# Antibody Fv variants against S-adenosylmethionine decarboxylase

The target is S-adenosylmethionine decarboxylase from Actinomycetes, and the sequence used may be a single domain of it. The site is a mostly helical surface that mixes acidic side chains with exposed hydrophobic ones. All structures and binding outcomes here are predicted by computation, and none comes from an experiment.

Target sequence: MTTPETDVEREIRAMVADATRLDPEYLAGLPADTELFGPQIALTSLAGVALLAAVKKRYDVDVADLDIGLDSLESIGTLARFVTRVIHPDAP

Starting Fv: VH: QVQLVQSGAEVKKPGASVKVSCKASGYNLTLSAIHWVRQAPGQGLEWMGRIILDNGDTKYAPRLQDRVTMTRDTSTSTVYMELSSLRSEDTAVYYCARLKIRGPDYWGQGTTVTVSS VL: DVVMTQSPLSLPVTLGQPASISCKSSQSLPNILQKLHLNWFQQRPGQSPRRLIYEVSKRDSGVPDRFSGSGSGTDFTLKISRVEAEDVGVYYCMQKLINEVTFGQGTRLEIK

In silico complex, binder last:
Amino acid sequence: MTTPETDVEREIRAMVADATRLDPEYLAGLPADTELFGPQIALTSLAGVALLAAVKKRYDVDVADLDIGLDSLESIGTLARFVTRVIHPDAP
Amino acid sequence: QVQLVQSGAEVKKPGASVKVSCKASGYNLTLSAIHWVRQAPGQGLEWMGRIILDNGDTKYAPRLQDRVTMTRDTSTSTVYMELSSLRSEDTAVYYCARLKIRGPDYWGQGTTVTVSS
Amino acid sequence: DVVMTQSPLSLPVTLGQPASISCKSSQSLPNILQKLHLNWFQQRPGQSPRRLIYEVSKRDSGVPDRFSGSGSGTDFTLKISRVEAEDVGVYYCMQKLINEVTFGQGTRLEIK
Repeated sequence: MTTPETDVEREIRAMVADATRLDPEYLAGLPADTELFGPQIALTSLAGVALLAAVKKRYDVDVADLDIGLDSLESIGTLARFVTRVIHPDAP
Repeated sequence: QVQLVQSGAEVKKPGASVKVSCKASGYNLTLSAIHWVRQAPGQGLEWMGRIILDNGDTKYAPRLQDRVTMTRDTSTSTVYMELSSLRSEDTAVYYCARLKIRGPDYWGQGTTVTVSS
Repeated sequence: DVVMTQSPLSLPVTLGQPASISCKSSQSLPNILQKLHLNWFQQRPGQSPRRLIYEVSKRDSGVPDRFSGSGSGTDFTLKISRVEAEDVGVYYCMQKLINEVTFGQGTRLEIK
């Protein structure tokens, strides 16, 4: 699994684990469409700030500054896909 | 100079469907969302839903989710909103809009849909 | 569901006088989302809506500086320091959430 989106998704899961203090193995087992603010992850406001700071630090992407940035916070997968599109705008 | 140009006015009978188009021009829209907002005569703005042009992902207002369908054609930069099982209370002006958090927003000119017997 | 409640719903104002419109959210939102998604729109008679204010207090391009926004938590305010004839119309607050967008009911501003 070597696609740019797959690599970004892996890192997003690690950032979520760090921000929420959830077990990284548990997060690795969740479907990509798992909601960040849903019961399985339950991202809090504080953890959400930490997550967005980590994304900004790692990828230089300010999610809140982008056209559809807040829509990207629905799930693990939507965030990974959006970040991938920002950092690889030429990719199909 | 982003523009959103909508299809023309429609007159429909109750029970029919209507499909309104919204053509976007002026830049690459693959990373944008187009929202649909309607306004019944003398009433306020009601959000209907949005579609993300890049992947076609949709979210619909809960009150409308069983009657509304949004699609897009990336080759023509056009989105479509279809509302089925029309009722007289669906008479409204329907707007497509790019509702940004930062930077300018853009609104289509509006499409009047009249539902009457 | 978040409900946005505006007051007043009708606002007659004398030319040159200030106007103030309140918008209250039914829920306090997470800090990360709260500031970034509260907007104010103007709809002049017969026209499409136009954004005036984004991020609670930032004026959109081309918006006169007599318009200002403020607020936090659940309570937000749009102010017009000196109402002009061109300000006639309906004003909406709008809140964008991850899953939905919500407009207030609108405040009709008119010159008395």

Numbering runs sequentially along each chain and follows no antibody scheme. Binder residues are marked heavy or light, and residues without a chain name are the target's.

In the starting model, heavy R102 pairs with D65, heavy R98 with D67, heavy R50 and light K96 with D71, heavy K59 with E74, and heavy D54 with R85. The light chain loops supply much of the hydrophobic contact. Each round edits the parent sequence, meaning the best design so far, and is judged against it.

Round 1. Heavy I52K/I101T/R102K is predicted to bind more weakly, and the parent sequence stays. Before the edits, heavy I52 grazes I68, heavy I101 rests on L70, and heavy R102 lies against D65 and forms a salt bridge with it. The variant has no reliable modelled pose, so its contacts are unknown, and this round cannot assign the loss to any one edit.

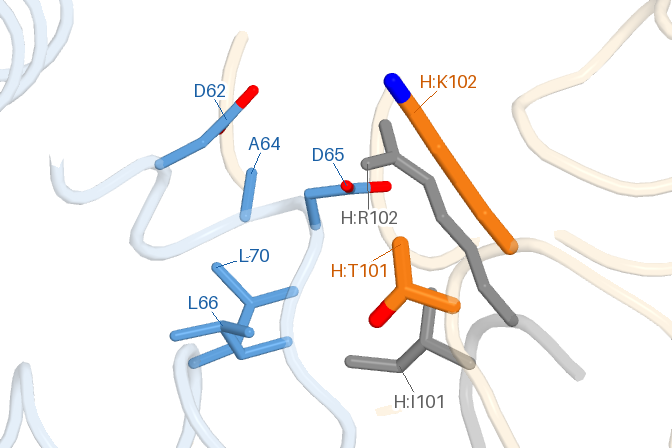
Heavy I101T/R102K near target D62, A64, D65, L66 and L70, with old side chains in gray, new ones in orange and target residues in blue. Only one of the repeated predictions is pictured each time, with dashes for its possible hydrogen bonds; the discussion ignores those that don't recur across predictions.

Round 2. The predicted effect of heavy D54Q is negative, and the edit is dropped. In CDR-H2, the aspartate sits against R85 and forms a salt bridge with it. The glutamine variant cannot be placed on the target with confidence. Glutamine is polar but neutral, so the missing charge pair is a likely cause.

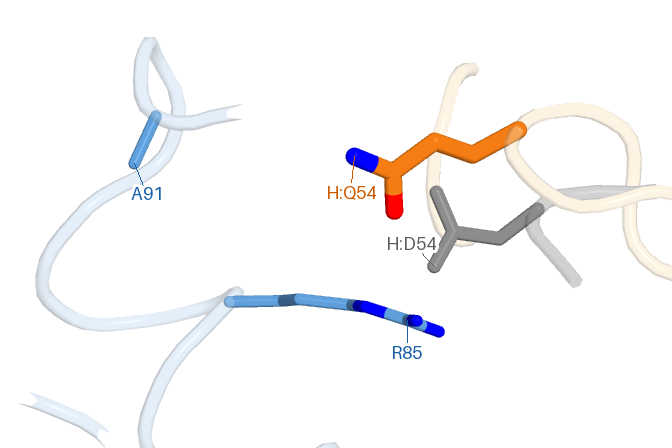
Heavy D54Q with target R85 and A91.

Round 3. Light I32F is expected to be a stronger binder and becomes the parent sequence. The isoleucine in CDR-L1 contacts V49, whereas the phenylalanine lies against F37 and L73. A broad aromatic ring plausibly covers this hydrophobic patch better than a short branched side chain. Elsewhere, heavy D54 loses its packing contact with R85.

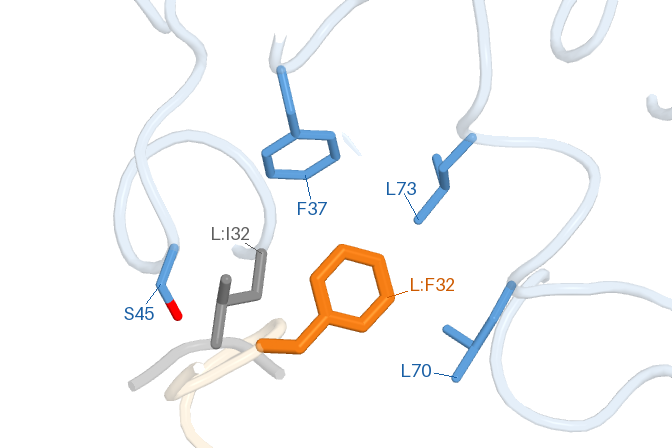
Light I32F with target F37, S45, L70 and L73, the old binder overlaid on the new pose.

Round 4. With heavy L31W, predicted affinity is much lower, so the leucine stays. In the parent sequence, this CDR-H1 residue now nestles against I68 and F82. The tryptophan variant gives no dependable pose. Both side chains are hydrophobic, which suggests that the size or shape of the indole ring is the difficulty.

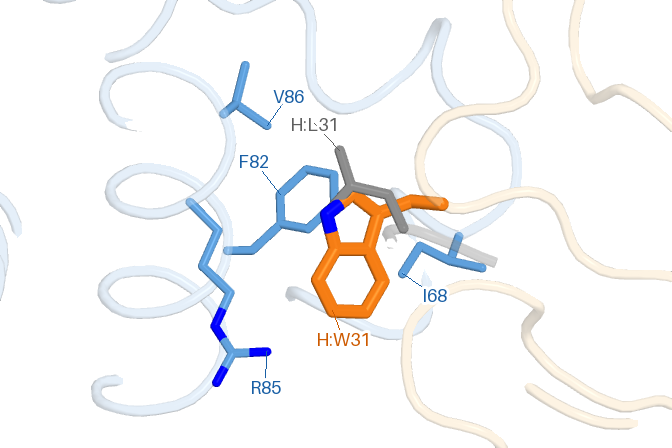
Heavy L31W with target I68, F82, R85 and V86.

Round 5. Heavy S32K is expected to hurt and is not kept. The serine, in CDR-H1, hydrogen bonds to D67, while the placement of the lysine variant is uncertain. A positive charge near an aspartate looks attractive, but a long side chain may not fit where a small hydroxyl already reaches its partner.

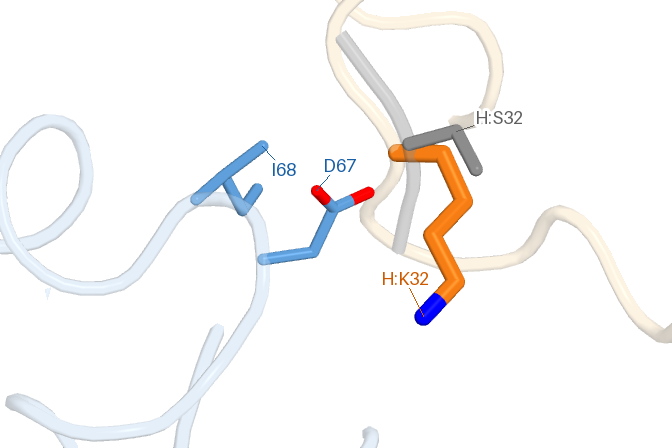
Heavy S32K with target D67 and I68.

Round 6. Heavy I101V leaves predicted affinity about the same, and the parent sequence is unchanged. Isoleucine and valine both rest on L70 from this CDR-H3 position. Valine is one carbon smaller but similarly branched and nonpolar, so the extra carbon appears to contribute little.

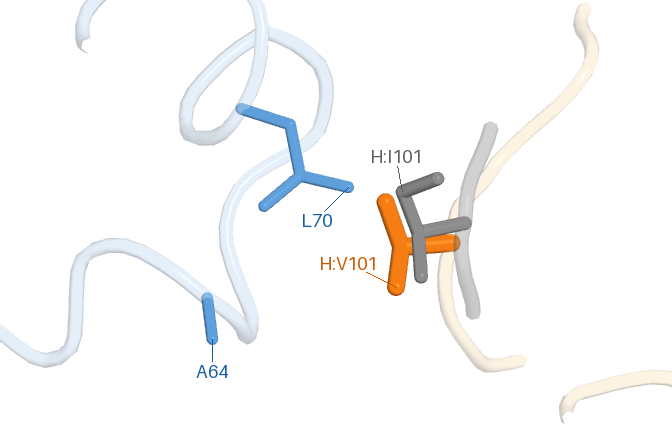
Heavy I101V with target A64 and L70.

Round 7. Heavy K100I/I101T with light E100S is predicted to bind more tightly, and all three edits are carried forward. In CDR-H3, heavy I100 lies against D67 as the lysine did, while heavy T101 gives up the packing on L70 and only brushes A64. Light position 100, in CDR-L3, has no lasting target contact before or after, but neighbouring light N99 gains a backbone hydrogen bond to D71. Removing a glutamate near an acidic surface may help, though the contacts do not clearly explain the gain and no edit can take the credit alone.

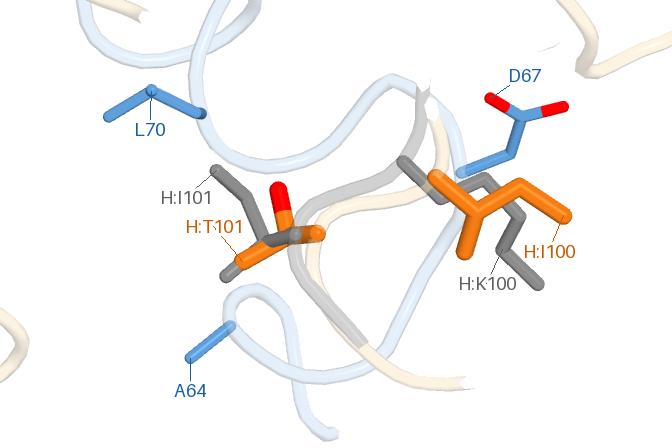
Heavy K100I/I101T with target A64, D67 and L70.

Round 8. Heavy I52K has a strongly negative predicted effect and is dropped. The CDR-H2 isoleucine packs against I68, whereas the lysine forms a salt bridge with E74 in a shifted pose. Heavy R50 switches from D71 to E74, and the bridges from heavy D54 to R85 and heavy K59 to E74 disappear. Heavy I100 and T101 gain packing on I68 and L70, respectively. The new charge pair seems a poor trade for a hydrophobic contact and the existing network of salt bridges.

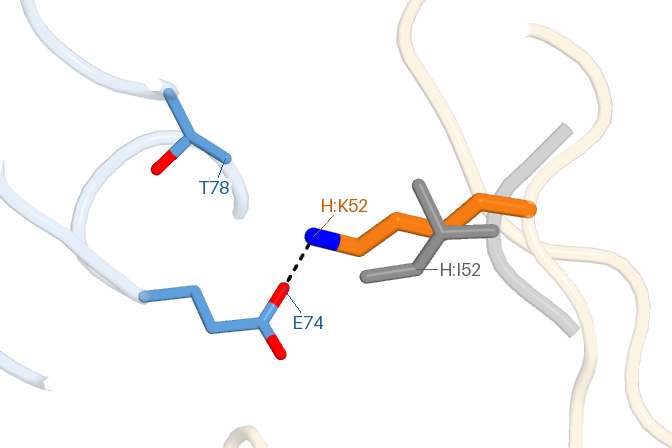
Heavy I52K with target E74 and T78, the old binder overlaid on the new pose.

Round 9. The predicted effect of heavy R98N is roughly neutral, and the parent sequence keeps its arginine. The salt bridge from this CDR-H3 residue to D67 gives way to a marginal contact. Meanwhile, heavy L31 gains packing on I68, and light P30 and L33 on F37. Either the bridge contributes little or these contacts offset its loss.

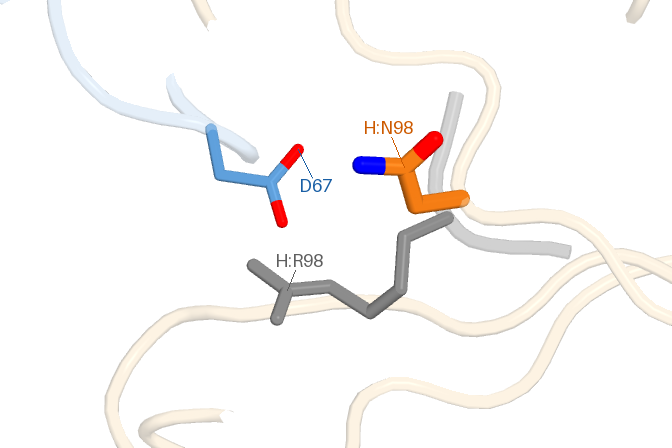
Heavy R98N with target D67.

Round 10. Light N99G is expected to be a weaker binder and is set aside. The CDR-L3 asparagine makes a backbone hydrogen bond to D71 and also hydrogen bonds to E74. Glycine keeps only the backbone bond. Losing the E74 contact, perhaps along with some loop rigidity, probably outweighs the packing that heavy L31 gains on I68.

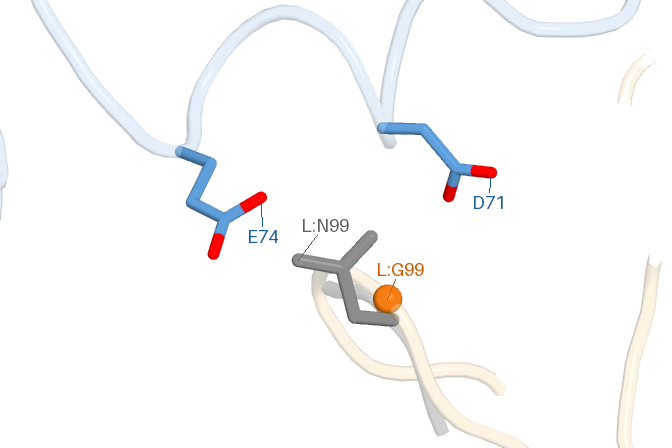
Light N99G with target D71 and E74.

Round 11. Predicted affinity is higher with light H37G, which joins the parent sequence. The CDR-L1 histidine presses against L70, which glycine hardly reaches, so the local contact does not explain the result. Elsewhere, heavy L31 gains packing on F82 and heavy R98 on D67, and heavy R102 forms a salt bridge with D62. Removing the ring may let the heavy chain loops settle more favorably.

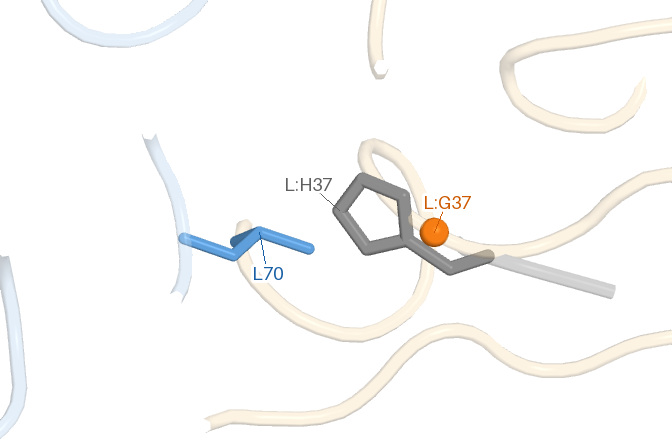
Light H37G with target L70.

Round 12. Heavy L31W/A33R with light N31S is predicted to bind far more weakly, and none of the edits is kept. In CDR-H1, heavy W31 contacts I68 and R85 where leucine contacted F82 and R85. Heavy R33 lies against D71 and lacks the alanine's backbone hydrogen bond to D67. Light S31, in CDR-L1, preserves the backbone bond to S45. Packing of heavy I52 on I68 and heavy R98 on D67 is lost, as is the bridge from heavy R102 to D62. Crowding in CDR-H1 would fit round 4, but the edits are not separated here.

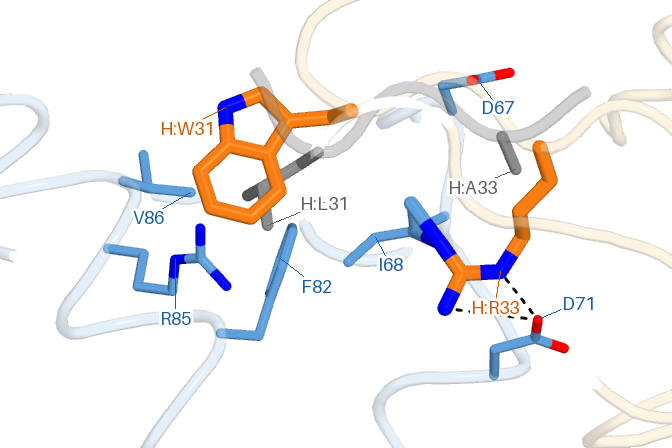
Heavy L31W/A33R with target D67, I68, D71, F82, R85 and V86.

Round 13. Heavy L99Y is expected to help and is carried forward. The CDR-H3 leucine only skims D67, while tyrosine packs against it. Heavy H35 gains a hydrogen bond to D67, and heavy L31 and I100 gain contact with L66. In exchange, heavy L31 leaves F82, and D67 loses its hydrogen bond from heavy S32 and its packing with heavy R98. The ring plausibly improves the fit around L66 and D67.

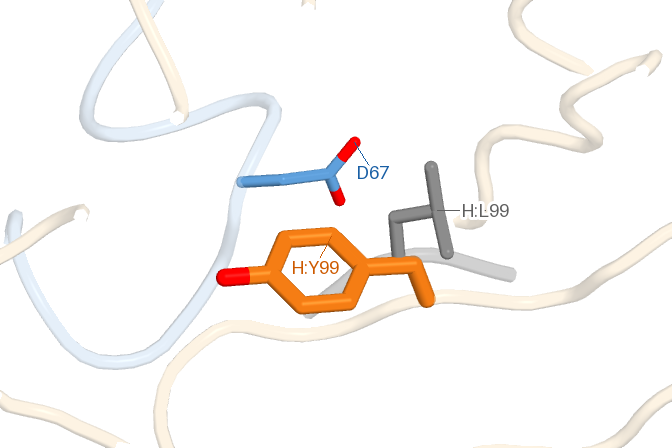
Heavy L99Y with target D67.

Round 14. Heavy A33R alone is expected to be a much weaker binder, so the parent sequence stands. The alanine makes only glancing contact with D67 and I68. Arginine packs against I68 and forms a salt bridge with D71, and heavy R98 gains one with D67. However, heavy L31 loses L66, heavy I52 loses I68, and heavy H35 loses its hydrogen bond to D67. The arginine's bulk appears to disrupt its neighbours despite its complementary charge, and it may have contributed to the loss in round 12.

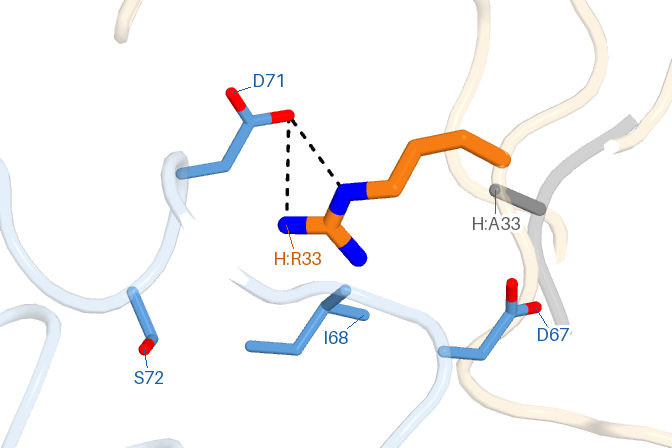
Heavy A33R with target D67, I68, D71 and S72.

Round 15. For heavy I100M with light I98R/N99D, predicted affinity is far lower, and the edits are dropped. Heavy I100 packs against L66, whereas methionine only grazes D65, L66 and D67. In CDR-L3, light I98 covers F37, D71, L73 and E74, but arginine merely brushes F37 and D71. Light D99 loses the asparagine's hydrogen bonds to D71 and E74, plausibly through charge repulsion. Heavy Y99 also stops packing on D67, and heavy T101 loses a backbone bond with D65. Every edited position loses contact, so the blame cannot be apportioned.

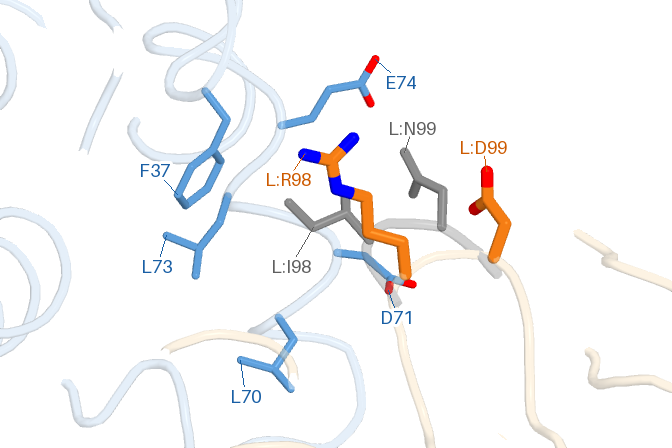
Light I98R/N99D with target F37, L70, D71, L73 and E74.

Round 16. Heavy L31F is expected to hurt and is not adopted. Leucine contacts L66, I68 and R85, and phenylalanine keeps these and adds V86. Heavy T101, however, loses both its packing on L66 and its hydrogen bond to that residue's backbone. Together with the tryptophan result, this suggests that a large ring here disturbs the surrounding fit.

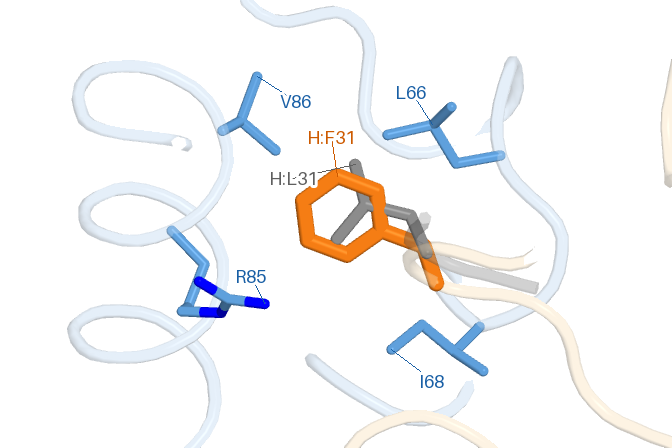
Heavy L31F with target L66, I68, R85 and V86.

The best design is the parent sequence from round 13, which carries heavy L99Y/K100I/I101T and light I32F/H37G/E100S. It is predicted to bind far more tightly than the starting Fv, and its interface is modelled with confidence.

Final Fv: VH: QVQLVQSGAEVKKPGASVKVSCKASGYNLTLSAIHWVRQAPGQGLEWMGRIILDNGDTKYAPRLQDRVTMTRDTSTSTVYMELSSLRSEDTAVYYCARYITRGPDYWGQGTTVTVSS VL: DVVMTQSPLSLPVTLGQPASISCKSSQSLPNFLQKLGLNWFQQRPGQSPRRLIYEVSKRDSGVPDRFSGSGSGTDFTLKISRVEAEDVGVYYCMQKLINSVTFGQGTRLEIK

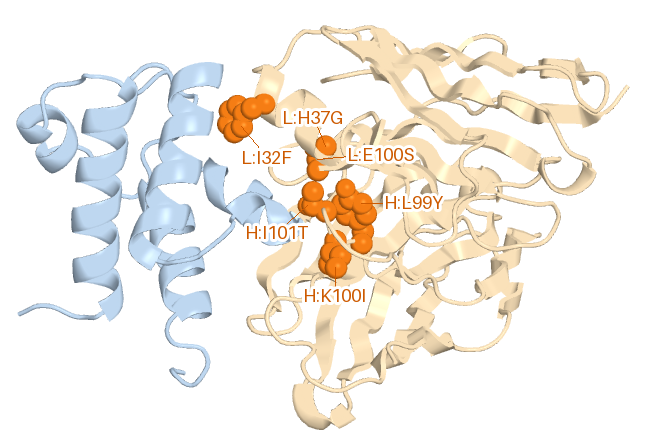
The whole final complex, with the target in pale blue, the binder in pale orange and side chains that differ from the start as orange spheres.

Against this target, the predictions favor hydrophobic cover around F37. An aromatic at light 32 suits this patch, and in the final model it contacts F37, S45, G48, V49 and L52, with light P30, L33 and I98 also meeting F37. On the heavy side, the predictions favor medium aliphatic residues at heavy 31 and 52 against I68, and tyrosine at heavy 99 against D67. Heavy I100, T101 and R102 follow the target from A64 to D67 through packing and backbone hydrogen bonds, although their separate contributions are unresolved.

Among polar contacts, the predictions favor an acid at heavy 54 facing R85 and a neutral amide at light 99 facing D71 and E74. The final model also keeps heavy R50 and light K96 paired with D71 and heavy R102 with D65, while the charge at heavy 98 appears dispensable. Small residues are favored at heavy 32 and 33 and at light 37. The edits to avoid are aromatics at heavy 31 and long basic side chains at heavy 32, 33 or 52. Although the site is acidic, a new salt bridge is predicted to hurt when it comes at the cost of the neighbouring contacts.